Antibody Changes Against a Bacterial Serine Acetyltransferase

The target is a bacterial serine acetyltransferase, an enzyme of cysteine biosynthesis, and the sequence used may be only one domain of it. The site combines a stretch of strand with neighbouring loops, presenting both nonpolar and charged side chains.

Target sequence: MKNVQEALLAPVIGDHVDIGAGAKIIGNITIGEHALIGANAVVTRDVPPYAIVAGIPAKVIGFTQKAGQ

Starting antibody Fv: VH: QVQLQQSGPELVKPGASVKMSCKASGYTFDEYFIGWVKQRTGQGLEWIGEIFPYPDKAYYNEKFKDKATLTADKSSNTAYMQLSSLTSEDSAVYFCARALSPDDMPLAYWGQGTTVTVSS VL: DIELTQSPASLSASVGETVTITCRASGNIDDRFAWYQQKQGKSPQLLVYKASNLADGVPSRFSGSGSGTQYSLKINSLQPEDFGSYYCQHGRVGKQKTFGGGTKLEIK

Predicted structure:
């Protein structure tokens, strides 16, 4: 990797993200911590923390609950 | 046409709470984040937080998480902000604004602002 | 957290001039970057999103640019209606957002 900007072109996935089978996460996007990505979802946009996203293209359909909060 | 109509000015005493409203029209309410922004007289803009209205989920600026509470009511297309334990530092204009798109947070459509004055 | 240092804090310029307002981030950031205009006594208005895209209805004399730690708003051929304050902002959905301190543009 030759510079920091090139490293920022890939998806950034936060802690404790659950990714469903067959999901595709594409581009310079951030998946927030504790998010849940539905099976076969095509994620091309930022996902906020604790969001549940599904579909093609993926969109928010709900929110997870963090254990102990 | 997207419109955000905010509730009228509030004159409140220190230590009290105030709850202001932001009524949305002209778009599908539960598809977009609504952000909240503070501006003290003659000062810049501060981001307070944002809410996804339904199912509702709020995200806060750390500075405001013990001060502000964001809620939304899908049945009335209205977002709310409550400010607690008011001090003179809370005297400001408060704006609500809708995000440009569902997945991006630049604030494209702004309410007219609600002025809160905390009198000593 | 990323801090945004906006400069200049104030600026006087004549109608027809070209001005540039800058916003420096305290560390490298991505293109989730916007510019707003606020006229005296009014709500802010979005000018630029994703660093360089003009919002709908914004005149083409406005342009945004930048990457990494340095971002700029350029206004070509200033008009009387361009008077006001300008703010930069960085952030992503569901995450912390930061405004710059603002630039007051006075037309003379």
């Amino acid at each position: 990797m030759k510079n920091v900007q090139e490293a920022l072109l890939a998806p950034v996935i936060g802690d404790h993200v659950d990714i469903g089978a067959g999901a595709k996460i594409i581009g310079n996007i951030t998946i927030g911590e504790h998010a849940l990505i539905g099976a076969n979802a095509v994620v091309t946009r930022d996902v906020p923390p604790y969001a549940i996203v599904a579909g093609i293209p993926a969109k928010v359909i709900g929110f997870t609950q963090k254990a102990g909060q | 046409q997207v419109q955000l109509q905010q509730s009228g000015p509030e004159l409140v005493k220190p230590g009290a709470s105030v709850k202001m409203s932001c009524k949305a029209s002209g778009y599908t309410f539960d598809e977009y984040f609504i952000g909240w922004v503070k501006q003290r007289t003659g000062q810049g803009l501060e981001w307070i937080g944002e809410i996804f209205p339904y199912p509702d989920k709020a995200y806060y600026n750390e500075k405001f998480k013990d001060k502000a509470t964001l809620t939304a009511d899908k049945s009335s297309n209205t977002a709310y902000m409550q400010l607690s334990s008011l001090t003179s530092e809370d005297s400001a204009v408060y704006f609500c604004a809708r995000a440009l798109s569902p997945d991006d947070m630049p604030l494209a459509y702004w309410g007219q602002g609600t002025t809160v004055t905390v009198s000593s | 957290d990323i801090e945004l240092t906006q400069s200049p804090a104030s600026l006087s310029a004549s109608v027809g001039e070209t001005v540039t307002i800058t916003c420096r981030a305290s560390g490298n950031i991505d293109d989730r970057f916007a510019w707003y205009q606020q006229k005296q006594g009014k709500s802010p208005q979005l000018l630029v999103y994703k660093a360089s895209n003009l919002a709908d209805g914004v005149p083409s004399r406005f342009s945004g640019s930048g990457s990494g730690t340095q971002y700029s708003l350029k206004i070509n051929s200033l008009q009387p209606e361009d008077f006001g304050s300008y703010y930069c902002q960085h952030g992503r959905v569901g995450k912390q957002k930061t405004f710059g301190g603002g630039t007051k543009l006075e037309i003379k």

Antibody residues are marked HC (heavy chain) or LC (light chain) and numbered sequentially along each chain; unmarked residues belong to the target. All structures and outcomes here come from a computational model and, though plausible, have not been verified by experiment.

At the start, the HC packs against P48, P49, Y50 and the strand residues V60, G62 and F63. HC D103 forms a salt bridge with R45, LC R32 and LC R92 with D46, and LC K95 with E33. Each design is made from and compared with the working design, the best so far.

True or false: compared with the starting antibody, HC F52L/P102R changes binding very little.

Prediction: False; binding improves. In CDR-H2, HC F52 packs on V60 and F63, whereas the smaller leucine lies against Y50 and F63. In CDR-H3, HC P102 has no steady contact, but arginine reaches the strand, packing on V60 and F63 and hydrogen-bonding to the V60 backbone. The antibody shifts, bringing HC E31 onto F63 and separating HC D103 from R45. Arginine's long stem and polar tip plausibly suit an exposed strand, though neither change is tested alone. Both enter the working design.

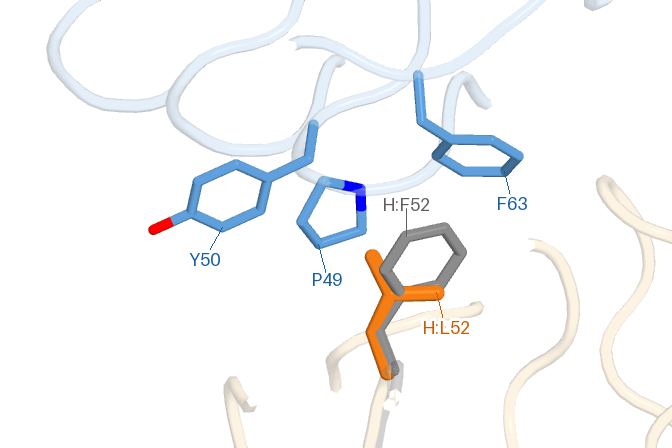
HC F52L near P49, Y50 and F63, with the old binder laid onto the new pose; in close-ups the old side chain is gray, the new one orange and target residues blue. Only one of the repeated predictions is pictured each time, with dashes for its possible hydrogen bonds; the description keeps to bonds found in a majority of the models.

Is HC Y54W harmful or helpful to the complex?

Prediction: Harmful. HC Y54, in CDR-H2, packs on Q65. With tryptophan, the model cannot place the antibody reliably, so the new contacts are unknown. A larger rigid ring may fit poorly beside this polar loop. Tyrosine stays.

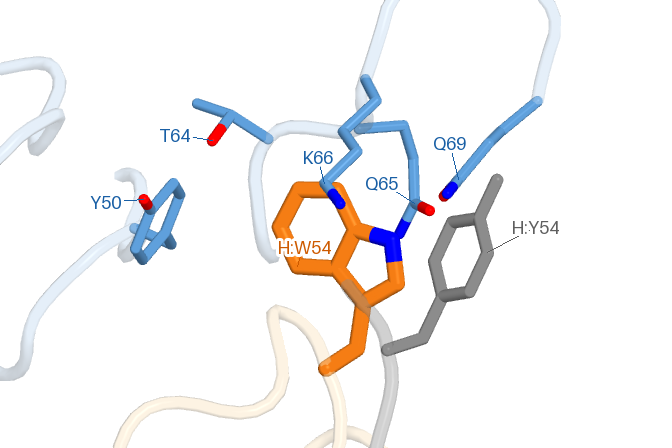
HC Y54W with Y50, T64, Q65 and K66.

How does HC P55Q/D103E change binding?

Prediction: It erodes binding. HC Q55 keeps the proline's packing on Y50 and K66, and hydrogen-bonds to the backbone of T64 as well as K66. However, HC D103 rests on P48 and V60, which the longer glutamate only grazes. The salt bridges from HC K57 to E33 and LC R92 to D46 disappear, as does the packing of HC R102 on F63. These losses may outweigh the gains, and the pair is dropped.

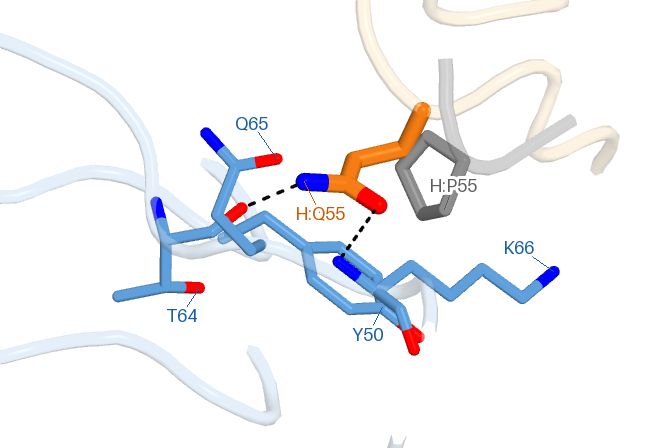
HC P55Q with Y50, T64, Q65 and K66.

Classify HC F33W with LC G27V as affinity-enhancing, affinity-reducing or neutral.

Prediction: Affinity-reducing. Tryptophan at HC 33, in CDR-H1, packs on P49 just as phenylalanine does, and LC 27 has no steady contact either way. HC D104 gains a salt bridge with R45, but HC L52 leaves Y50 and HC R102 leaves F63. The bigger ring may disturb nearby packing, although an indirect effect of the valine is possible. Neither is kept.

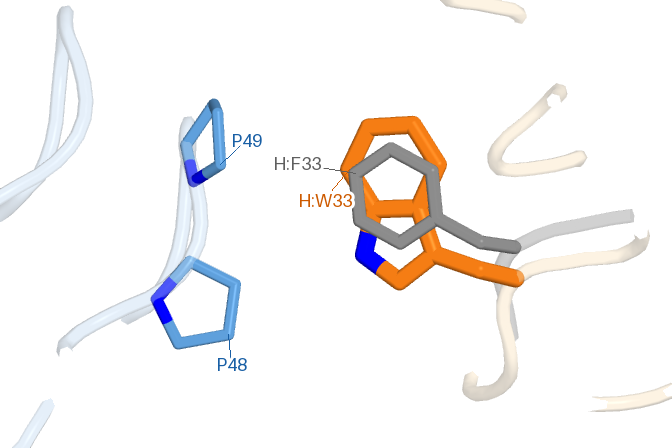
HC F33W with P48 and P49.

True or false: HC E31Y/L52I makes little difference to binding.

Prediction: False; binding deteriorates sharply. In the working design, HC E31 packs on F63, and HC L52 on Y50 and F63. The variant has no dependable pose. Isoleucine branches closer to the backbone than leucine and tyrosine adds bulk, so either could upset the fit around F63. Both are discarded.

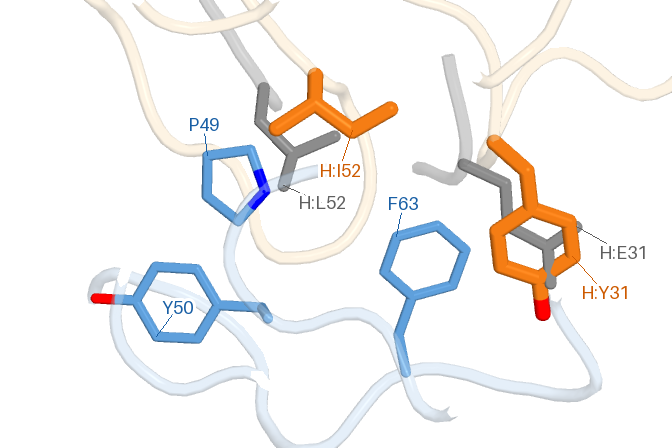
HC E31Y/L52I with P49, Y50 and F63.

Does LC D30N help or harm the complex?

Prediction: Neither; it is roughly neutral. This CDR-L1 position makes no lasting target contact as aspartate or asparagine, which probably explains why its charge matters little. The working design stays as it is.

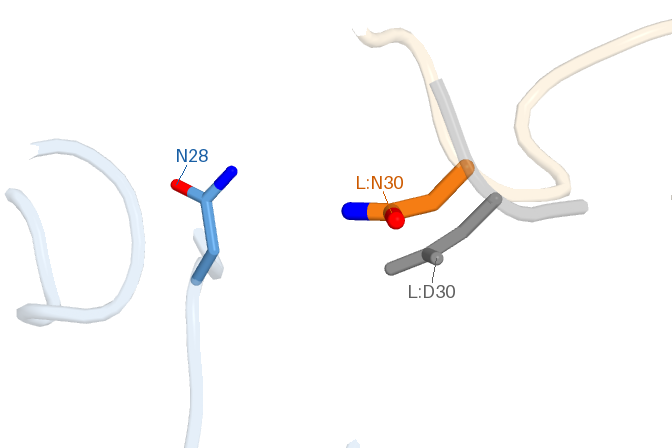
LC D30N with the target's N28.

Explain briefly what LC N28D/R32Q does to binding.

Prediction: It erodes binding severely. LC N28 has no steady contact, but LC R32, also in CDR-L1, forms a salt bridge with D46 and hydrogen-bonds to the backbone of the target's N28. The variant's placement is uncertain. Glutamine lacks arginine's charge and reach, making it the likelier cause, though the added acid may contribute. The pair is rejected.

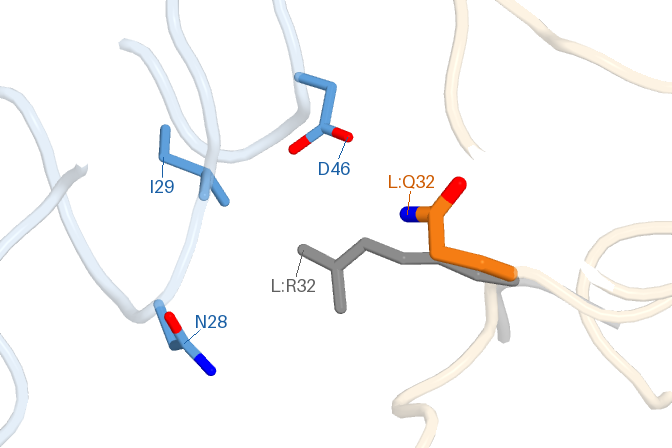
LC R32Q with the target's N28, I29 and D46.

Is LC V93K affinity-enhancing, affinity-reducing or neutral?

Prediction: Strongly affinity-reducing. LC V93, in CDR-L3, packs on P48, and with lysine the model finds no convincing arrangement. A compact nonpolar side chain probably suits the proline ring better than a long charged one. Valine remains.

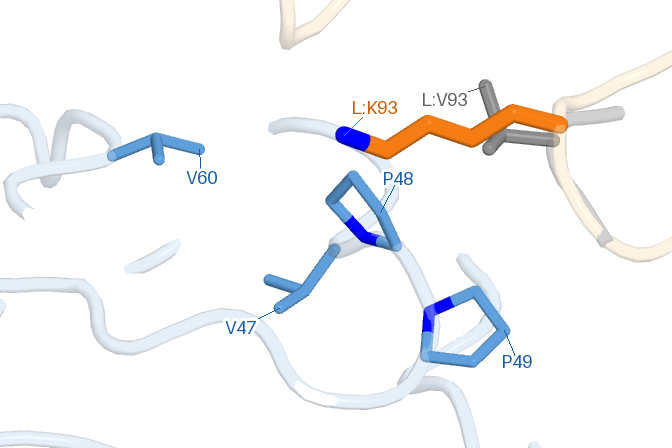
LC V93K laid onto the earlier design's pose, with V47, P48, P49 and V60.

True or false: binding is much the same after HC L52Q/Y59F.

Prediction: False; binding deteriorates greatly. HC L52 packs on Y50 and F63, while HC Y59, also in CDR-H2, packs on E33 and P49 and hydrogen-bonds to E33. No trustworthy pose emerges for the variant. Glutamine would put an amide against aromatic rings, and phenylalanine lacks tyrosine's hydroxyl; either could be costly. Neither is retained.

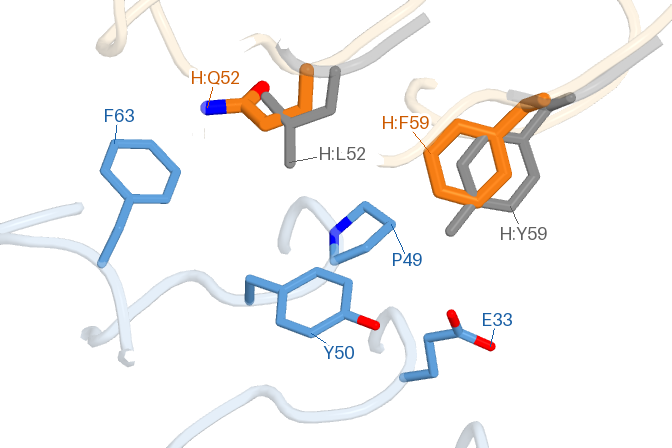
HC L52Q/Y59F with E33, P49, Y50 and F63.

Is HC Y54K harmful or helpful to the complex?

Prediction: Helpful. Where tyrosine packs only on Q65, lysine lies along F63, T64 and Q65 and hydrogen-bonds to the F63 backbone, although HC L52 loses contact with Y50. A slim, flexible chain seems to follow this stretch better than tyrosine or tryptophan. No salt bridge appears, so reach and hydrogen bonding are the likelier explanation. The lysine joins the working design.

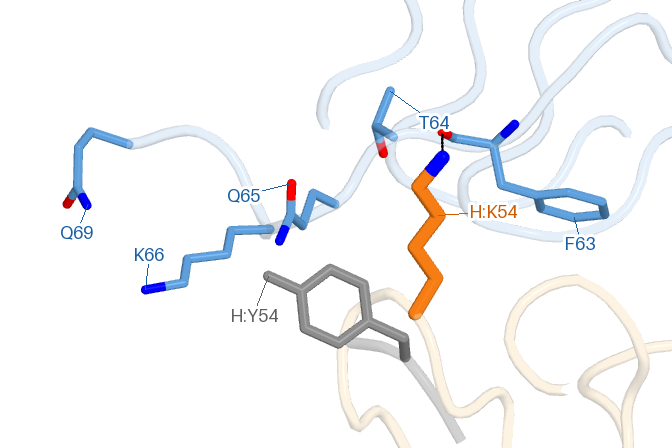
HC Y54K with F63, T64, Q65 and K66.

How, in short, does LC R32N/R92A change binding?

Prediction: It erodes binding greatly. Each arginine pairs with D46; LC R32 also hydrogen-bonds to the N28 backbone, and LC R92, in CDR-L3, to T30. Afterwards, asparagine offers just a hydrogen bond to D46, and alanine hardly reaches it. Together with the earlier design containing LC R32Q, this suggests that D46 needs positive partners. The arginines stay.

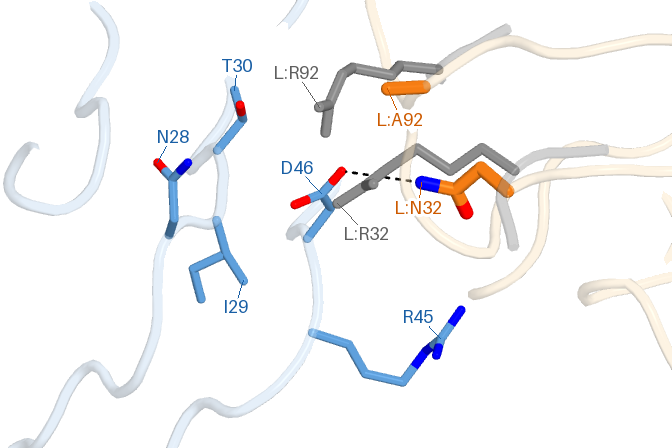
LC R32N/R92A with N28, T30, R45 and D46.

Classify HC D103N with LC G94L by its effect on affinity.

Prediction: Affinity-reducing. HC D103 packs on P48 and V60; asparagine gives up P48 but hydrogen-bonds to the V60 backbone. LC G94, in CDR-L3, only brushes P49, whereas leucine packs on T30 and G32. LC R92 gains a hydrogen bond to the N28 backbone but loses its salt bridge with D46, which may cost more than the new contacts repay. The pair is set aside.

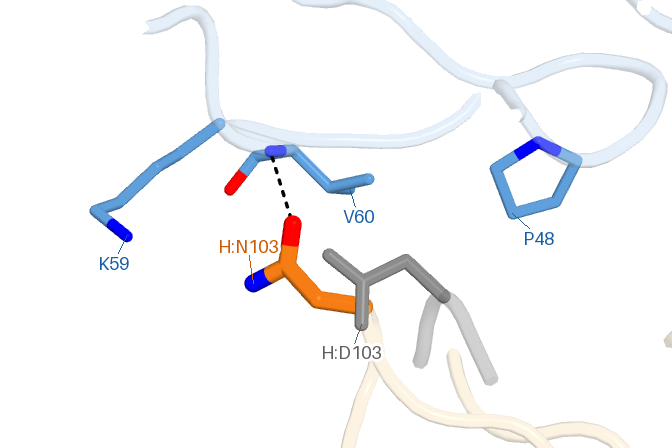
HC D103N with P48, K59 and V60.

True or false: LC G94R changes binding very little.

Prediction: False; binding deteriorates markedly. The glycine sits at the edge of P49, and with arginine the complex cannot be modelled with confidence. Taken with the leucine design, this hints that the loop needs glycine's small size or flexibility, though the contacts cannot say which. Glycine is kept.

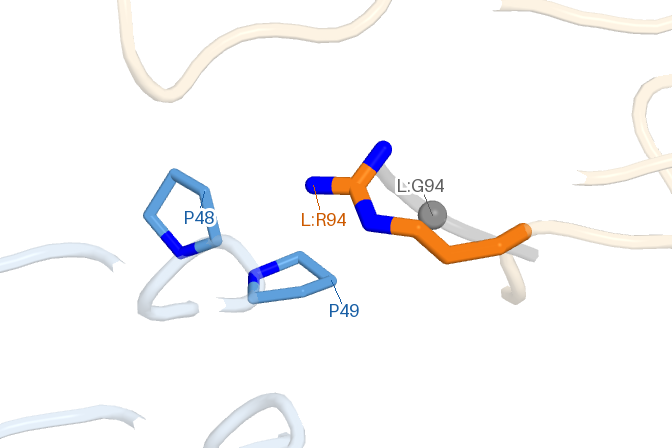
LC G94R laid onto the earlier design's pose, with P48 and P49.

Is HC R102Y with LC V93E harmful or helpful?

Prediction: Very harmful. HC R102 packs on V60 and F63 and hydrogen-bonds to the V60 backbone, while LC V93 covers P48. The variant yields no reliable pose. Tyrosine may be too rigid to stand in for arginine, and glutamate, like lysine earlier, would put charge against P48. Their shares cannot be separated, and neither is adopted.

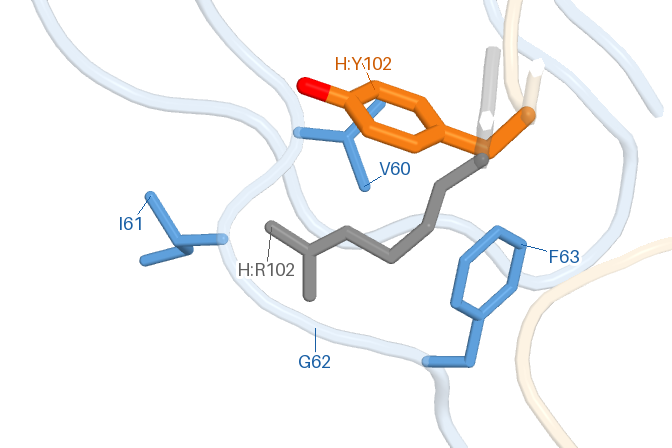
HC R102Y with V60, I61, G62 and F63.

Explain how HC P55Q with LC K50Q changes binding.

Prediction: It boosts binding. HC P55 now packs only on Y50; glutamine adds packing on K66 and hydrogen bonds to T64 and the backbone of T64 and Q65. In CDR-L2, LC K50 sits near the like-charged R45, while glutamine scarcely touches it, presumably easing repulsion. HC L52 regains Y50, HC F33 reaches F63 and HC R102 reaches I61, though HC E31 leaves F63 and HC D103 leaves P48. The earlier loss with HC P55Q may therefore reflect HC D103E or the absence of HC K54. Neither change is isolated, and both are kept.

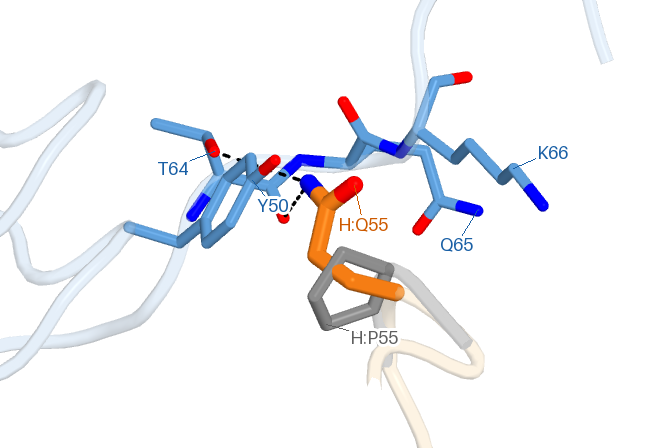
HC P55Q with Y50, T64, Q65 and K66.

This last design is the best overall, carrying HC F52L/Y54K/P55Q/P102R and LC K50Q. Its interface is modelled with confidence, and it is predicted to bind far better than the starting antibody.

Final sequence: VH: QVQLQQSGPELVKPGASVKMSCKASGYTFDEYFIGWVKQRTGQGLEWIGEILPKQDKAYYNEKFKDKATLTADKSSNTAYMQLSSLTSEDSAVYFCARALSRDDMPLAYWGQGTTVTVSS VL: DIELTQSPASLSASVGETVTITCRASGNIDDRFAWYQQKQGKSPQLLVYQASNLADGVPSRFSGSGSGTQYSLKINSLQPEDFGSYYCQHGRVGKQKTFGGGTKLEIK

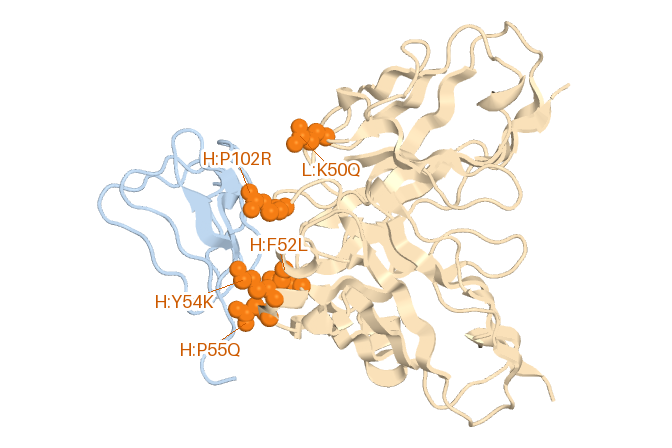
The whole final complex, with the target pale blue, the antibody pale orange and side chains that differ from the start as orange spheres.

Against this target, the predictions favor long, flexible hydrogen-bond donors along the backbone from V60 to Q65: arginine at HC 102, lysine at HC 54 and, in this setting, glutamine at HC 55. They favor nonpolar packing on P48, P49, Y50 and F63, from valine at LC 93, phenylalanine at HC 33 and leucine at HC 52, with tyrosine at HC 59 hydrogen-bonding to E33. On the charged loop, they favor arginines at LC 32 and LC 92 facing D46, and a neutral residue at LC 50 near R45, which pairs with LC D31 in the final model.

The predictions argue against charge at LC 93, tryptophan at HC 54, bulk at LC 94 and loss of the salt bridges to D46. Less certainly, since these changes come only in pairs, they also disfavor enlarging HC F33 or replacing HC L52 or HC D103.